# Designing a minibinder against the DUF7000 domain-containing protein

The target is the DUF7000 domain-containing protein from Eubacteriales; the sequence shown may be one domain of it.

Target sequence: MENDVQKSIEIYKEQLSYGYIRTAYLVLTRYVAELKSRFSAQYKTGNISFGYLDYTYFPFFNQYLRNQKLRFGVVLNHEKMQFELWLMGQNADVQRKYWEILKKSVWNGNRKEMPKYSILEIVLED

Starting binder sequence: DDDDDDEDDEEIILKILKMVYHIGKEVKAIFMFMLKKLKGGDDDDPEEELEKLLKKIDEEWNEFMN

Folding the sequences together gives this model.
Amino acid sequence: MENDVQKSIEIYKEQLSYGYIRTAYLVLTRYVAELKSRFSAQYKTGNISFGYLDYTYFPFFNQYLRNQKLRFGVVLNHEKMQFELWLMGQNADVQRKYWEILKKSVWNGNRKEMPKYSILEIVLED
Amino acid sequence: DDDDDDEDDEEIILKILKMVYHIGKEVKAIFMFMLKKLKGGDDDDPEEELEKLLKKIDEEWNEFMN
């Protein structure tokens, strides 16, 4: 059982030594940075959260969204290798409120349950 | 803007949906620009073409919201 952790570390070390993971990570995170840098000035963008090979993203909002206690995020989903748009509330009550309204939208992909960290997740590009 | 807008949930949702549409067009434009740079290395002012497209998308958005 501890051997599975040991194997994971050895695989990680070996794959890093080839350079492919580092190159992919740099390119993928640069895509996120490029999106942020060219993003419409109508929005305020937050800092990029790079994650640990799960989600690399930045939040953004305008005054209207701020007043509704909402924000968007452009998210690179490393597992699915796709860009997503997340709508997020500042707290669970806001998220539940908008989930009840939006849950049948075509953008929701027929989800029956609210996502753990968001109200709405939309695939932008892959 | 905010004058006497008795914004119910449906009006808020419509504005959110319009934002999603606008954001989708912006992200797609930027992504296609990045693919062109990666793929071809073409230097016929792809930067200027992107800026013109983004400006047009933002103008459509502003007209749509106003």

Every structure and every binding outcome below was computed; none was measured.

1. The first variant was Ile12→Glu/Phe31→Leu/Asp58→Glu. In the starting design, Ile12 and Phe31, both on helix 1, packed on the target's Tyr98 and Glu125, while Asp58 on helix 2 hydrogen-bonded to the target's Ser40. By the model's reckoning, this variant was a weaker binder than the best design so far, which stayed as it was. No reliable placement of the variant on the target emerged, so its new contacts cannot be read. A charged Glu12 facing aromatic Tyr98 may have contributed, but the three changes cannot be separated.

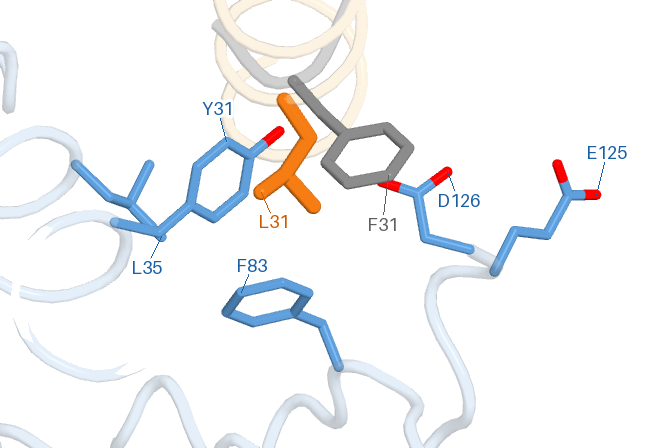
Close-up of Phe31→Leu, with the old side chain in gray, the new one in orange and the target's Tyr31, Leu35, Phe83, Glu125 and Asp126 in blue. Throughout, dashed lines are the polar contacts of just the one model drawn; the text follows the consensus of the predictions, so the two can differ.

2. Next came Asp9→Ser/Glu11→Asp/Met34→Phe, all on helix 1. Asp9 packed on the target's Ile101, Glu11 had no steady contact, and Met34 packed on the target's Tyr31 and Glu34. The predicted consequence for complex formation was no clear difference, and none of the substitutions was kept. Ser9 had only a slight contact with Ile101, while Phe34 kept both of Met34's partners and added the target's Arg30. Gains and losses may have offset each other.

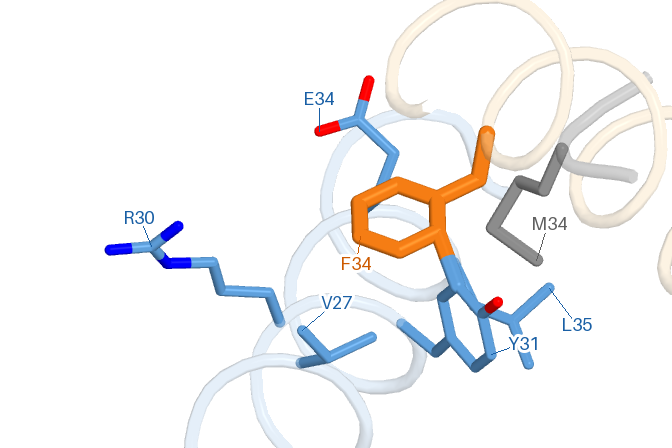
Close-up of Met34→Phe beside the target's Val27, Arg30, Tyr31, Glu34 and Leu35.

3. The third variant was Leu17→Thr/Met19→His/Leu54→Met. On helix 1, Leu17 packed on the target's Trp107, and Met19 on its Tyr64, Leu65 and Phe72. Leu54, on helix 2, made only a weak contact with the target's Arg38. Our calculations indicated that the trio favored complex formation, and all three substitutions were carried forward. Thr17 kept its packing on Trp107 and gained a hydrogen bond to it; His19 kept its three partners and gained a hydrogen bond to the target's Asn62; Met54 packed on the target's Ser40. The likely reason is that polar groups were added without giving up packing, though the trio's shares are unknown.

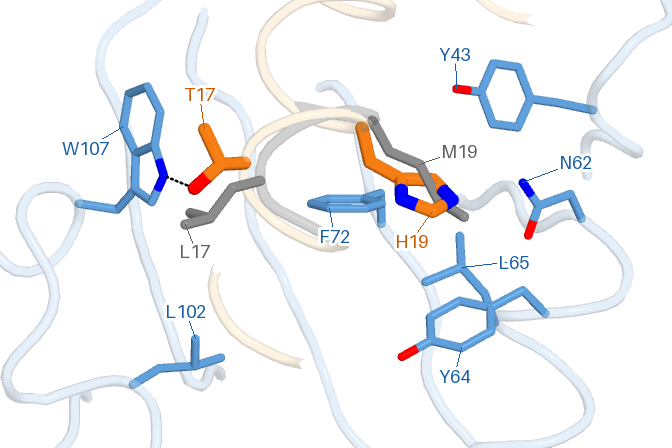
Close-up of Leu17→Thr and Met19→His beside the target's Tyr43, Asn62, Tyr64, Leu65, Phe72, Leu102 and Trp107.

4. Phe31→Lys was then tried alone. In the best design so far, Phe31 lay against the target's Leu35, Phe83 and Asp126. When Lys was introduced, predicted binding to the target improved, and Lys31 was kept. It packed on the target's Tyr31 and Phe83 and formed a salt bridge with Asp126. Here the credit belongs to one substitution: a positive charge probably suits this acidic spot better than an aromatic ring does.

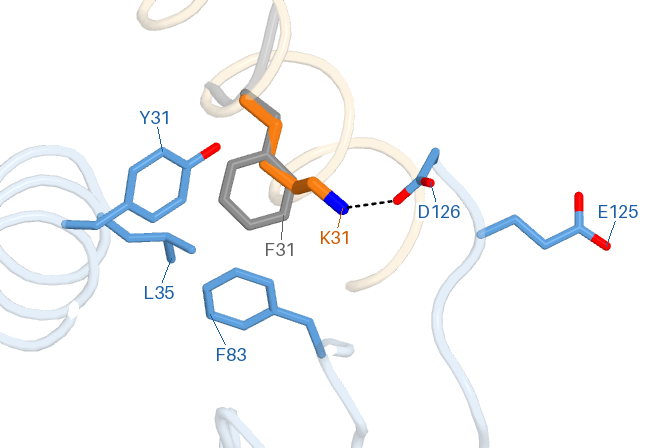
Close-up of Phe31→Lys beside the target's Tyr31, Leu35, Phe83, Glu125 and Asp126.

5. Lys15→Val/Lys31→Arg followed, again on helix 1. Lys15 packed on the target's Tyr64; Lys31 made the contacts just described. By the model's reckoning, this variant was a stronger binder than the best design so far, and both substitutions were carried forward. Val15 still packed on Tyr64. Arg31 kept its packing on the target's Tyr31 and Phe83 and hydrogen-bonded to Tyr31, although the salt bridge with Asp126 was not seen in this model. An uncharged side chain may suit the Tyr64 ring, but the pair was not separated.

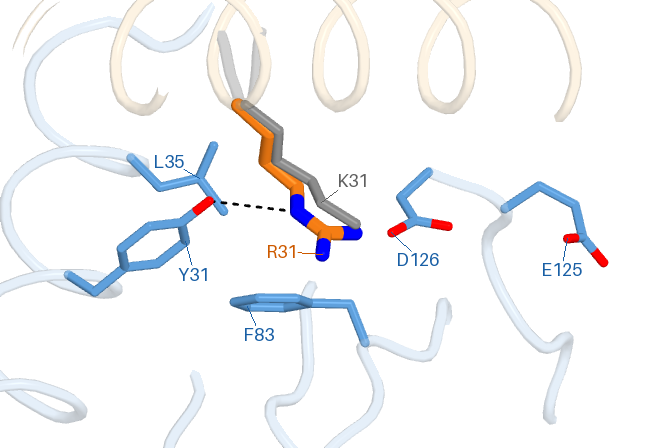
Close-up of Lys31→Arg beside the target's Tyr31, Leu35, Phe83, Glu125 and Asp126.

6. Met34→Phe/Lys37→Arg altered the end of helix 1. Met34 packed on the target's Tyr31, Glu34 and Leu35; Lys37 formed a salt bridge with Glu34 while sitting near the like-charged Arg38. The predicted consequence for complex formation was a large loss, and neither substitution was kept. Phe34 no longer packed on Leu35, whereas Arg37 kept both the salt bridge and the unfavorable neighbor. A rigid ring may fit less well than flexible Met.

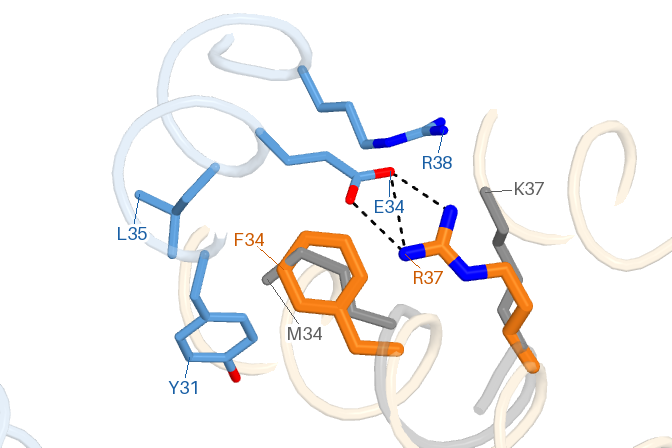
Close-up of Met34→Phe and Lys37→Arg beside the target's Tyr31, Glu34, Leu35 and Arg38.

7. Phe33→Asp/Leu50→Ile touched both helices. Phe33 packed on the target's Arg38, and Leu50 met the same residue only weakly. Our calculations indicated that the pair disfavored complex formation, so the best design so far was unchanged. Asp33 did form a salt bridge with Arg38, but the binder shifted on the target, and the salt bridge from Lys37 to Glu34 disappeared. One new charge pair apparently did not repay what the shift cost.

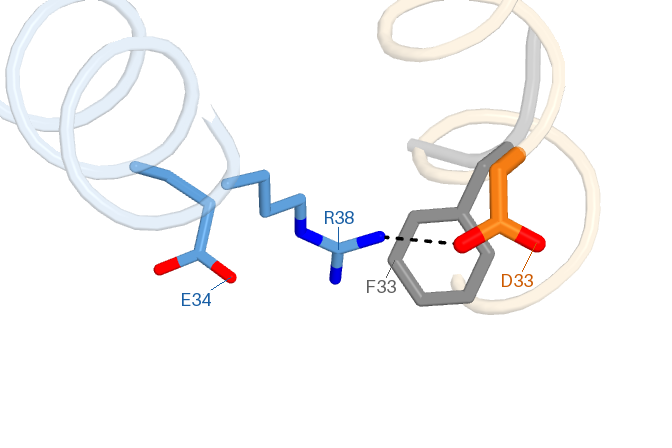
Close-up of Phe33→Asp beside the target's Glu34 and Arg38.

8. In Ile16→Tyr/Glu47→Tyr, the helix 1 residue Ile16 had packed on the target's Leu87 and Leu102, and the helix 2 residue Glu47 had formed a salt bridge with its Arg38. With both substitutions introduced, predicted binding to the target was greatly weakened, and neither was kept. Tyr16 touched more residues than Ile16, including the target's Phe72 and Trp107, so contact number does not explain the result. Tyr47 packed on Arg38 but could not replace the lost charge pairing, one possible cause.

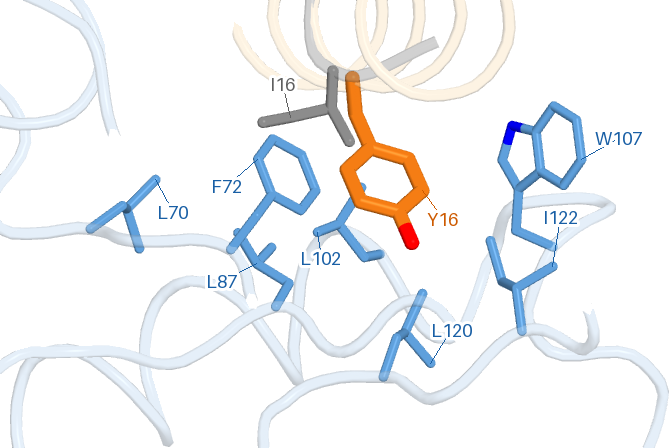
Close-up of Ile16→Tyr beside the target's Leu70, Phe72, Leu87, Leu102, Trp107, Leu120 and Ile122.

9. Lys37→His/Trp61→Ser came next. Lys37 held its salt bridge with the target's Glu34, and Trp61 on helix 2 packed on the target's Gln42. By the model's reckoning, this variant was a far weaker binder than the best design so far, which was retained. Neither His37 nor Ser61 had a steady contact with the target. Loss of a charge pair and of a broad aromatic surface is a plausible joint explanation.

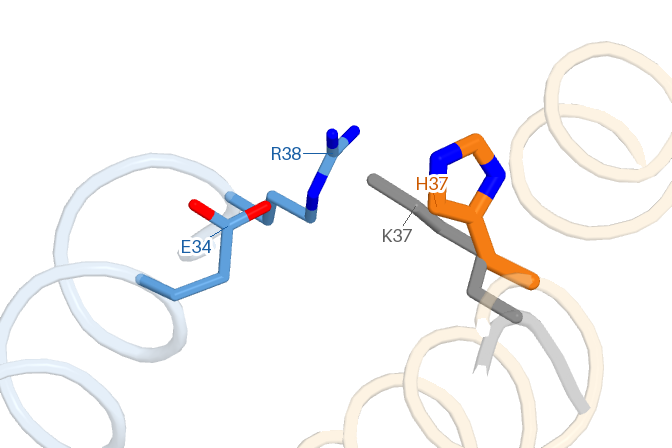
Close-up of Lys37→His beside the target's Glu34 and Arg38.

10. Ile13→Leu/Met34→Asn changed two helix 1 residues. Ile13 packed on the target's Ile101 and Ser105, and Met34 on its Tyr31, Glu34 and Leu35. The predicted consequence for complex formation was a large loss, and both substitutions were dropped. Leu13 made only weak contacts, and Asn34 kept Tyr31 alone. Asn is shorter and more polar than Met, which may explain part of the loss.

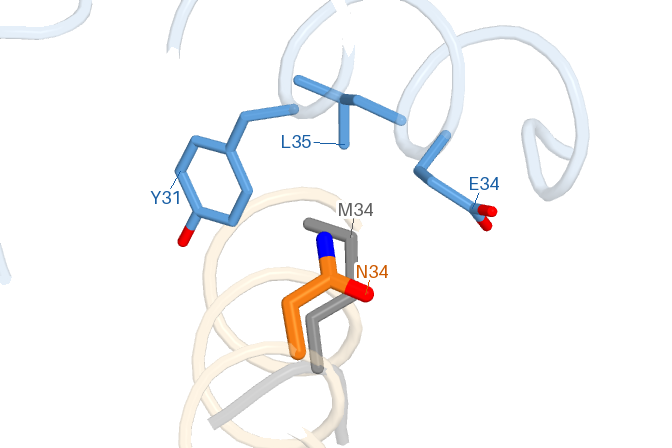
Close-up of Met34→Asn beside the target's Tyr31, Glu34 and Leu35.

11. His22→Ser/Val27→Tyr also fell on helix 1. His22 packed on the target's Gln42 and Tyr43 and hydrogen-bonded to Tyr43; Val27 packed on its Leu35 and Leu124. Our calculations indicated that the pair disfavored complex formation, and it was not kept. Ser22 retained only a faint contact with Gln42, while Tyr27 kept Val27's partners and added Phe83. Small Ser probably could not replace the reach of His, though Tyr27 may also have mattered.

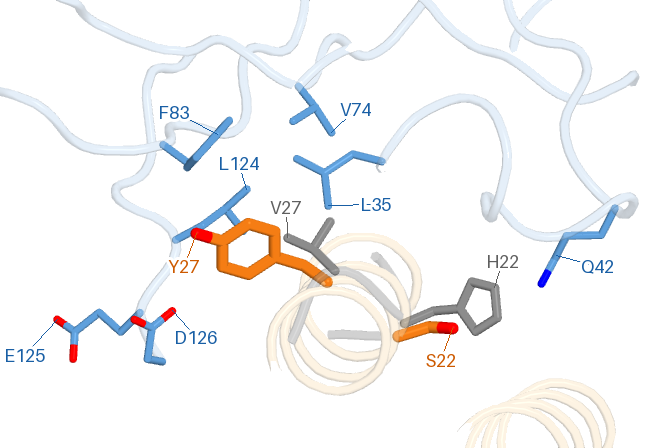
Close-up of His22→Ser and Val27→Tyr beside the target's Leu35, Gln42, Val74, Phe83, Leu124, Glu125 and Asp126.

12. Met34→Phe was now tested alone, with Met34 still packing on the target's Tyr31, Glu34 and Leu35. With Phe introduced, predicted binding to the target weakened, and Met34 stayed. Phe34 again lost Leu35, and the salt bridge from Lys37 to Glu34 was also missing. This isolates a cost for Phe34 in this background, consistent with a poorer fit for the ring.

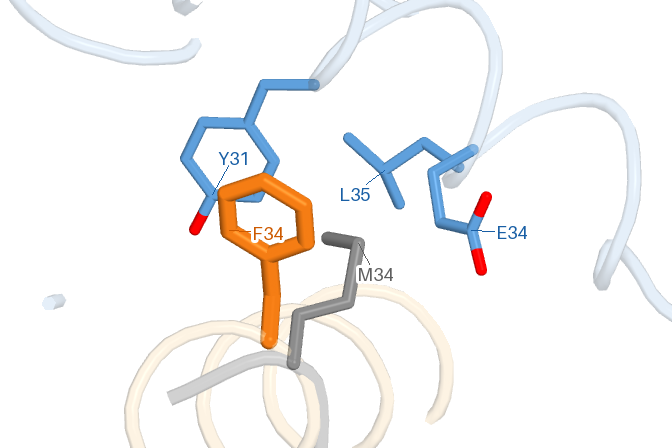
Close-up of Met34→Phe beside the target's Tyr31, Glu34 and Leu35.

13. Arg31→Tyr/Glu47→Leu/Leu50→Glu combined three changes. Arg31 hydrogen-bonded to the target's Tyr31 and packed on Tyr31 and Phe83, Glu47 paired with its Arg38, and Leu50 scarcely met Arg38. By the model's reckoning, this variant was a far weaker binder than the best design so far, which was retained. Tyr31 of the binder had only a slight contact with the target's Asp126. Glu50 formed a new salt bridge with Arg38, replacing the one lost at position 47, so the loss of Arg31's positive charge is a likelier contributor.

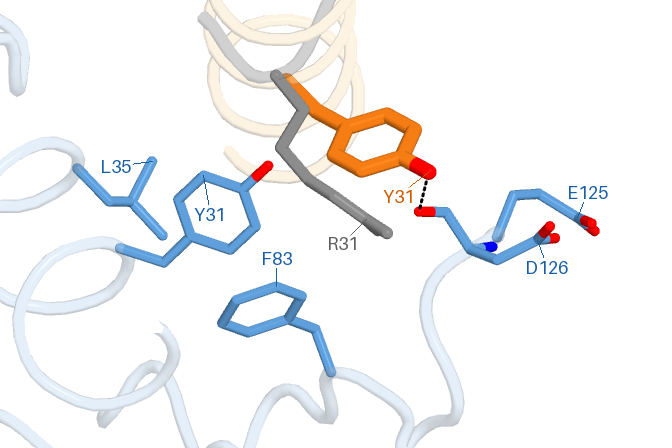
Close-up of Arg31→Tyr beside the target's Tyr31, Leu35, Phe83, Glu125 and Asp126.

14. Ile13→Glu/Glu26→Val returned to helix 1. Ile13 packed on the target's Ile101 and Ser105, and Glu26 on its Ser40. The predicted consequence for complex formation was a gain, and both substitutions were carried forward. Glu13 packed on the target's Leu102 and Ser105; Val26 kept Ser40 and added Phe39. Apolar Val probably suits Phe39 better than charged Glu does, but the pair's shares are unknown.

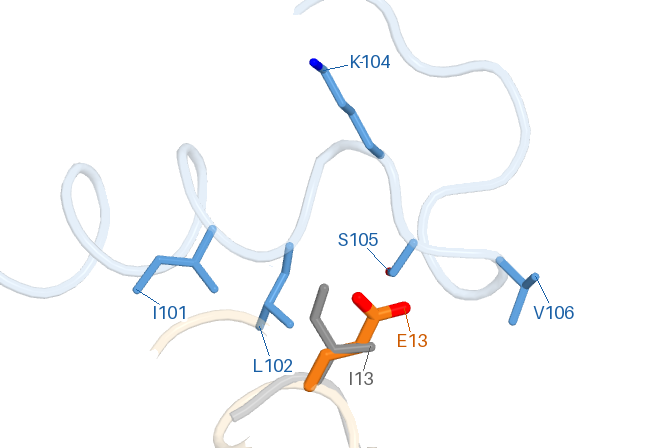
Close-up of Ile13→Glu beside the target's Ile101, Leu102, Lys104, Ser105 and Val106.

15. Arg31→Lys/Trp61→Tyr made two conservative changes. Arg31 now hydrogen-bonded to the target's Tyr31, packed on Tyr31 and Phe83, and formed a salt bridge with Asp126; Trp61 packed on Gln42. Our calculations indicated that the pair was roughly neutral toward complex formation, and the best design so far stayed in place. Lys31 kept the packing and the salt bridge, while Tyr61 kept Gln42 and gained a hydrogen bond to the target's Asn62. Preserved charge and aromaticity probably account for the small effect.

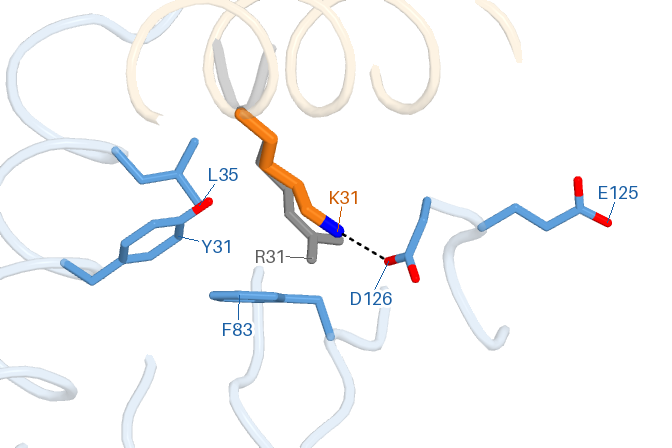
Close-up of Arg31→Lys beside the target's Tyr31, Leu35, Phe83, Glu125 and Asp126.

16. Arg31→Lys/Met34→Phe was the last variant, starting from the same Arg31 contacts and from Met34 packed on the target's Tyr31, Glu34 and Leu35. With both introduced, predicted binding to the target weakened, and neither was kept. Lys31 made only slight contacts with Tyr31 and Asp126, and Phe34 once more lost Leu35. The poorer fit of Phe34 is the likelier cause, since Lys31 had been tolerated beside Tyr61.

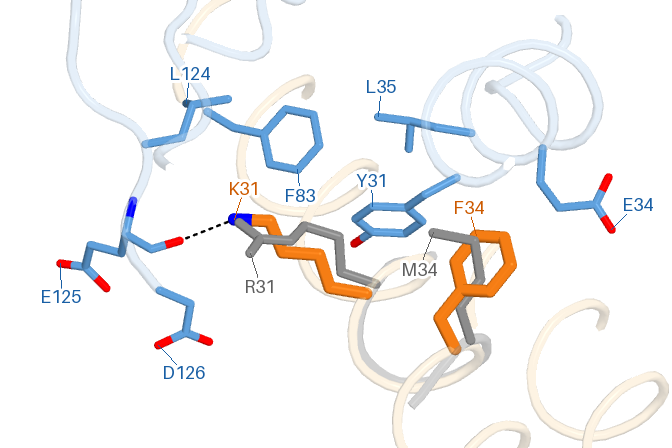
Close-up of Arg31→Lys and Met34→Phe beside the target's Tyr31, Glu34, Leu35, Phe83, Leu124, Glu125 and Asp126.

The overall best was therefore the variant from paragraph 14, which carries seven substitutions and is predicted to bind far more strongly than the starting design.

Final binder sequence: DDDDDDEDDEEIELVITKHVYHIGKVVKAIRMFMLKKLKGGDDDDPEEELEKLMKKIDEEWNEFMN

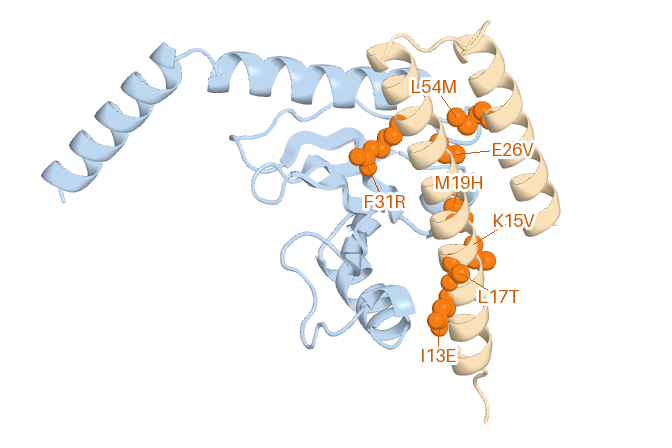
The whole final complex, with the target in pale blue, the binder in pale orange and the side chains that differ from the start as orange spheres.

What this target wants from a binder

The predictions favor a helix 1 that carries most of the interface. Its apolar side chains at 16, 20, 23 and 27 meet the target's hydrophobic patch, including Leu35, Phe72, Leu85 and Leu102; positions 20 and 23 were never varied, so their importance is inferred from contacts alone. Thr17 and His19 add hydrogen bonds at the patch's polar edge, though their gain came together with Met54.

Position 31 calls for a positive charge near the target's Asp126: Lys beat Phe on its own, and Lys and Arg looked similar when Tyr61 came along. Position 34 favors flexible Met. Phe was costly there alone, and its one neutral result came in the starting background with two other changes. Keeping Lys37 opposite the target's Glu34, Glu47 opposite its Arg38, and an aromatic residue at 61 also seems prudent, but those positions were tested only in combinations. The predictions advise against trading established packing for a single new charge pair, and against assuming that a larger side chain with more contacts will bind better.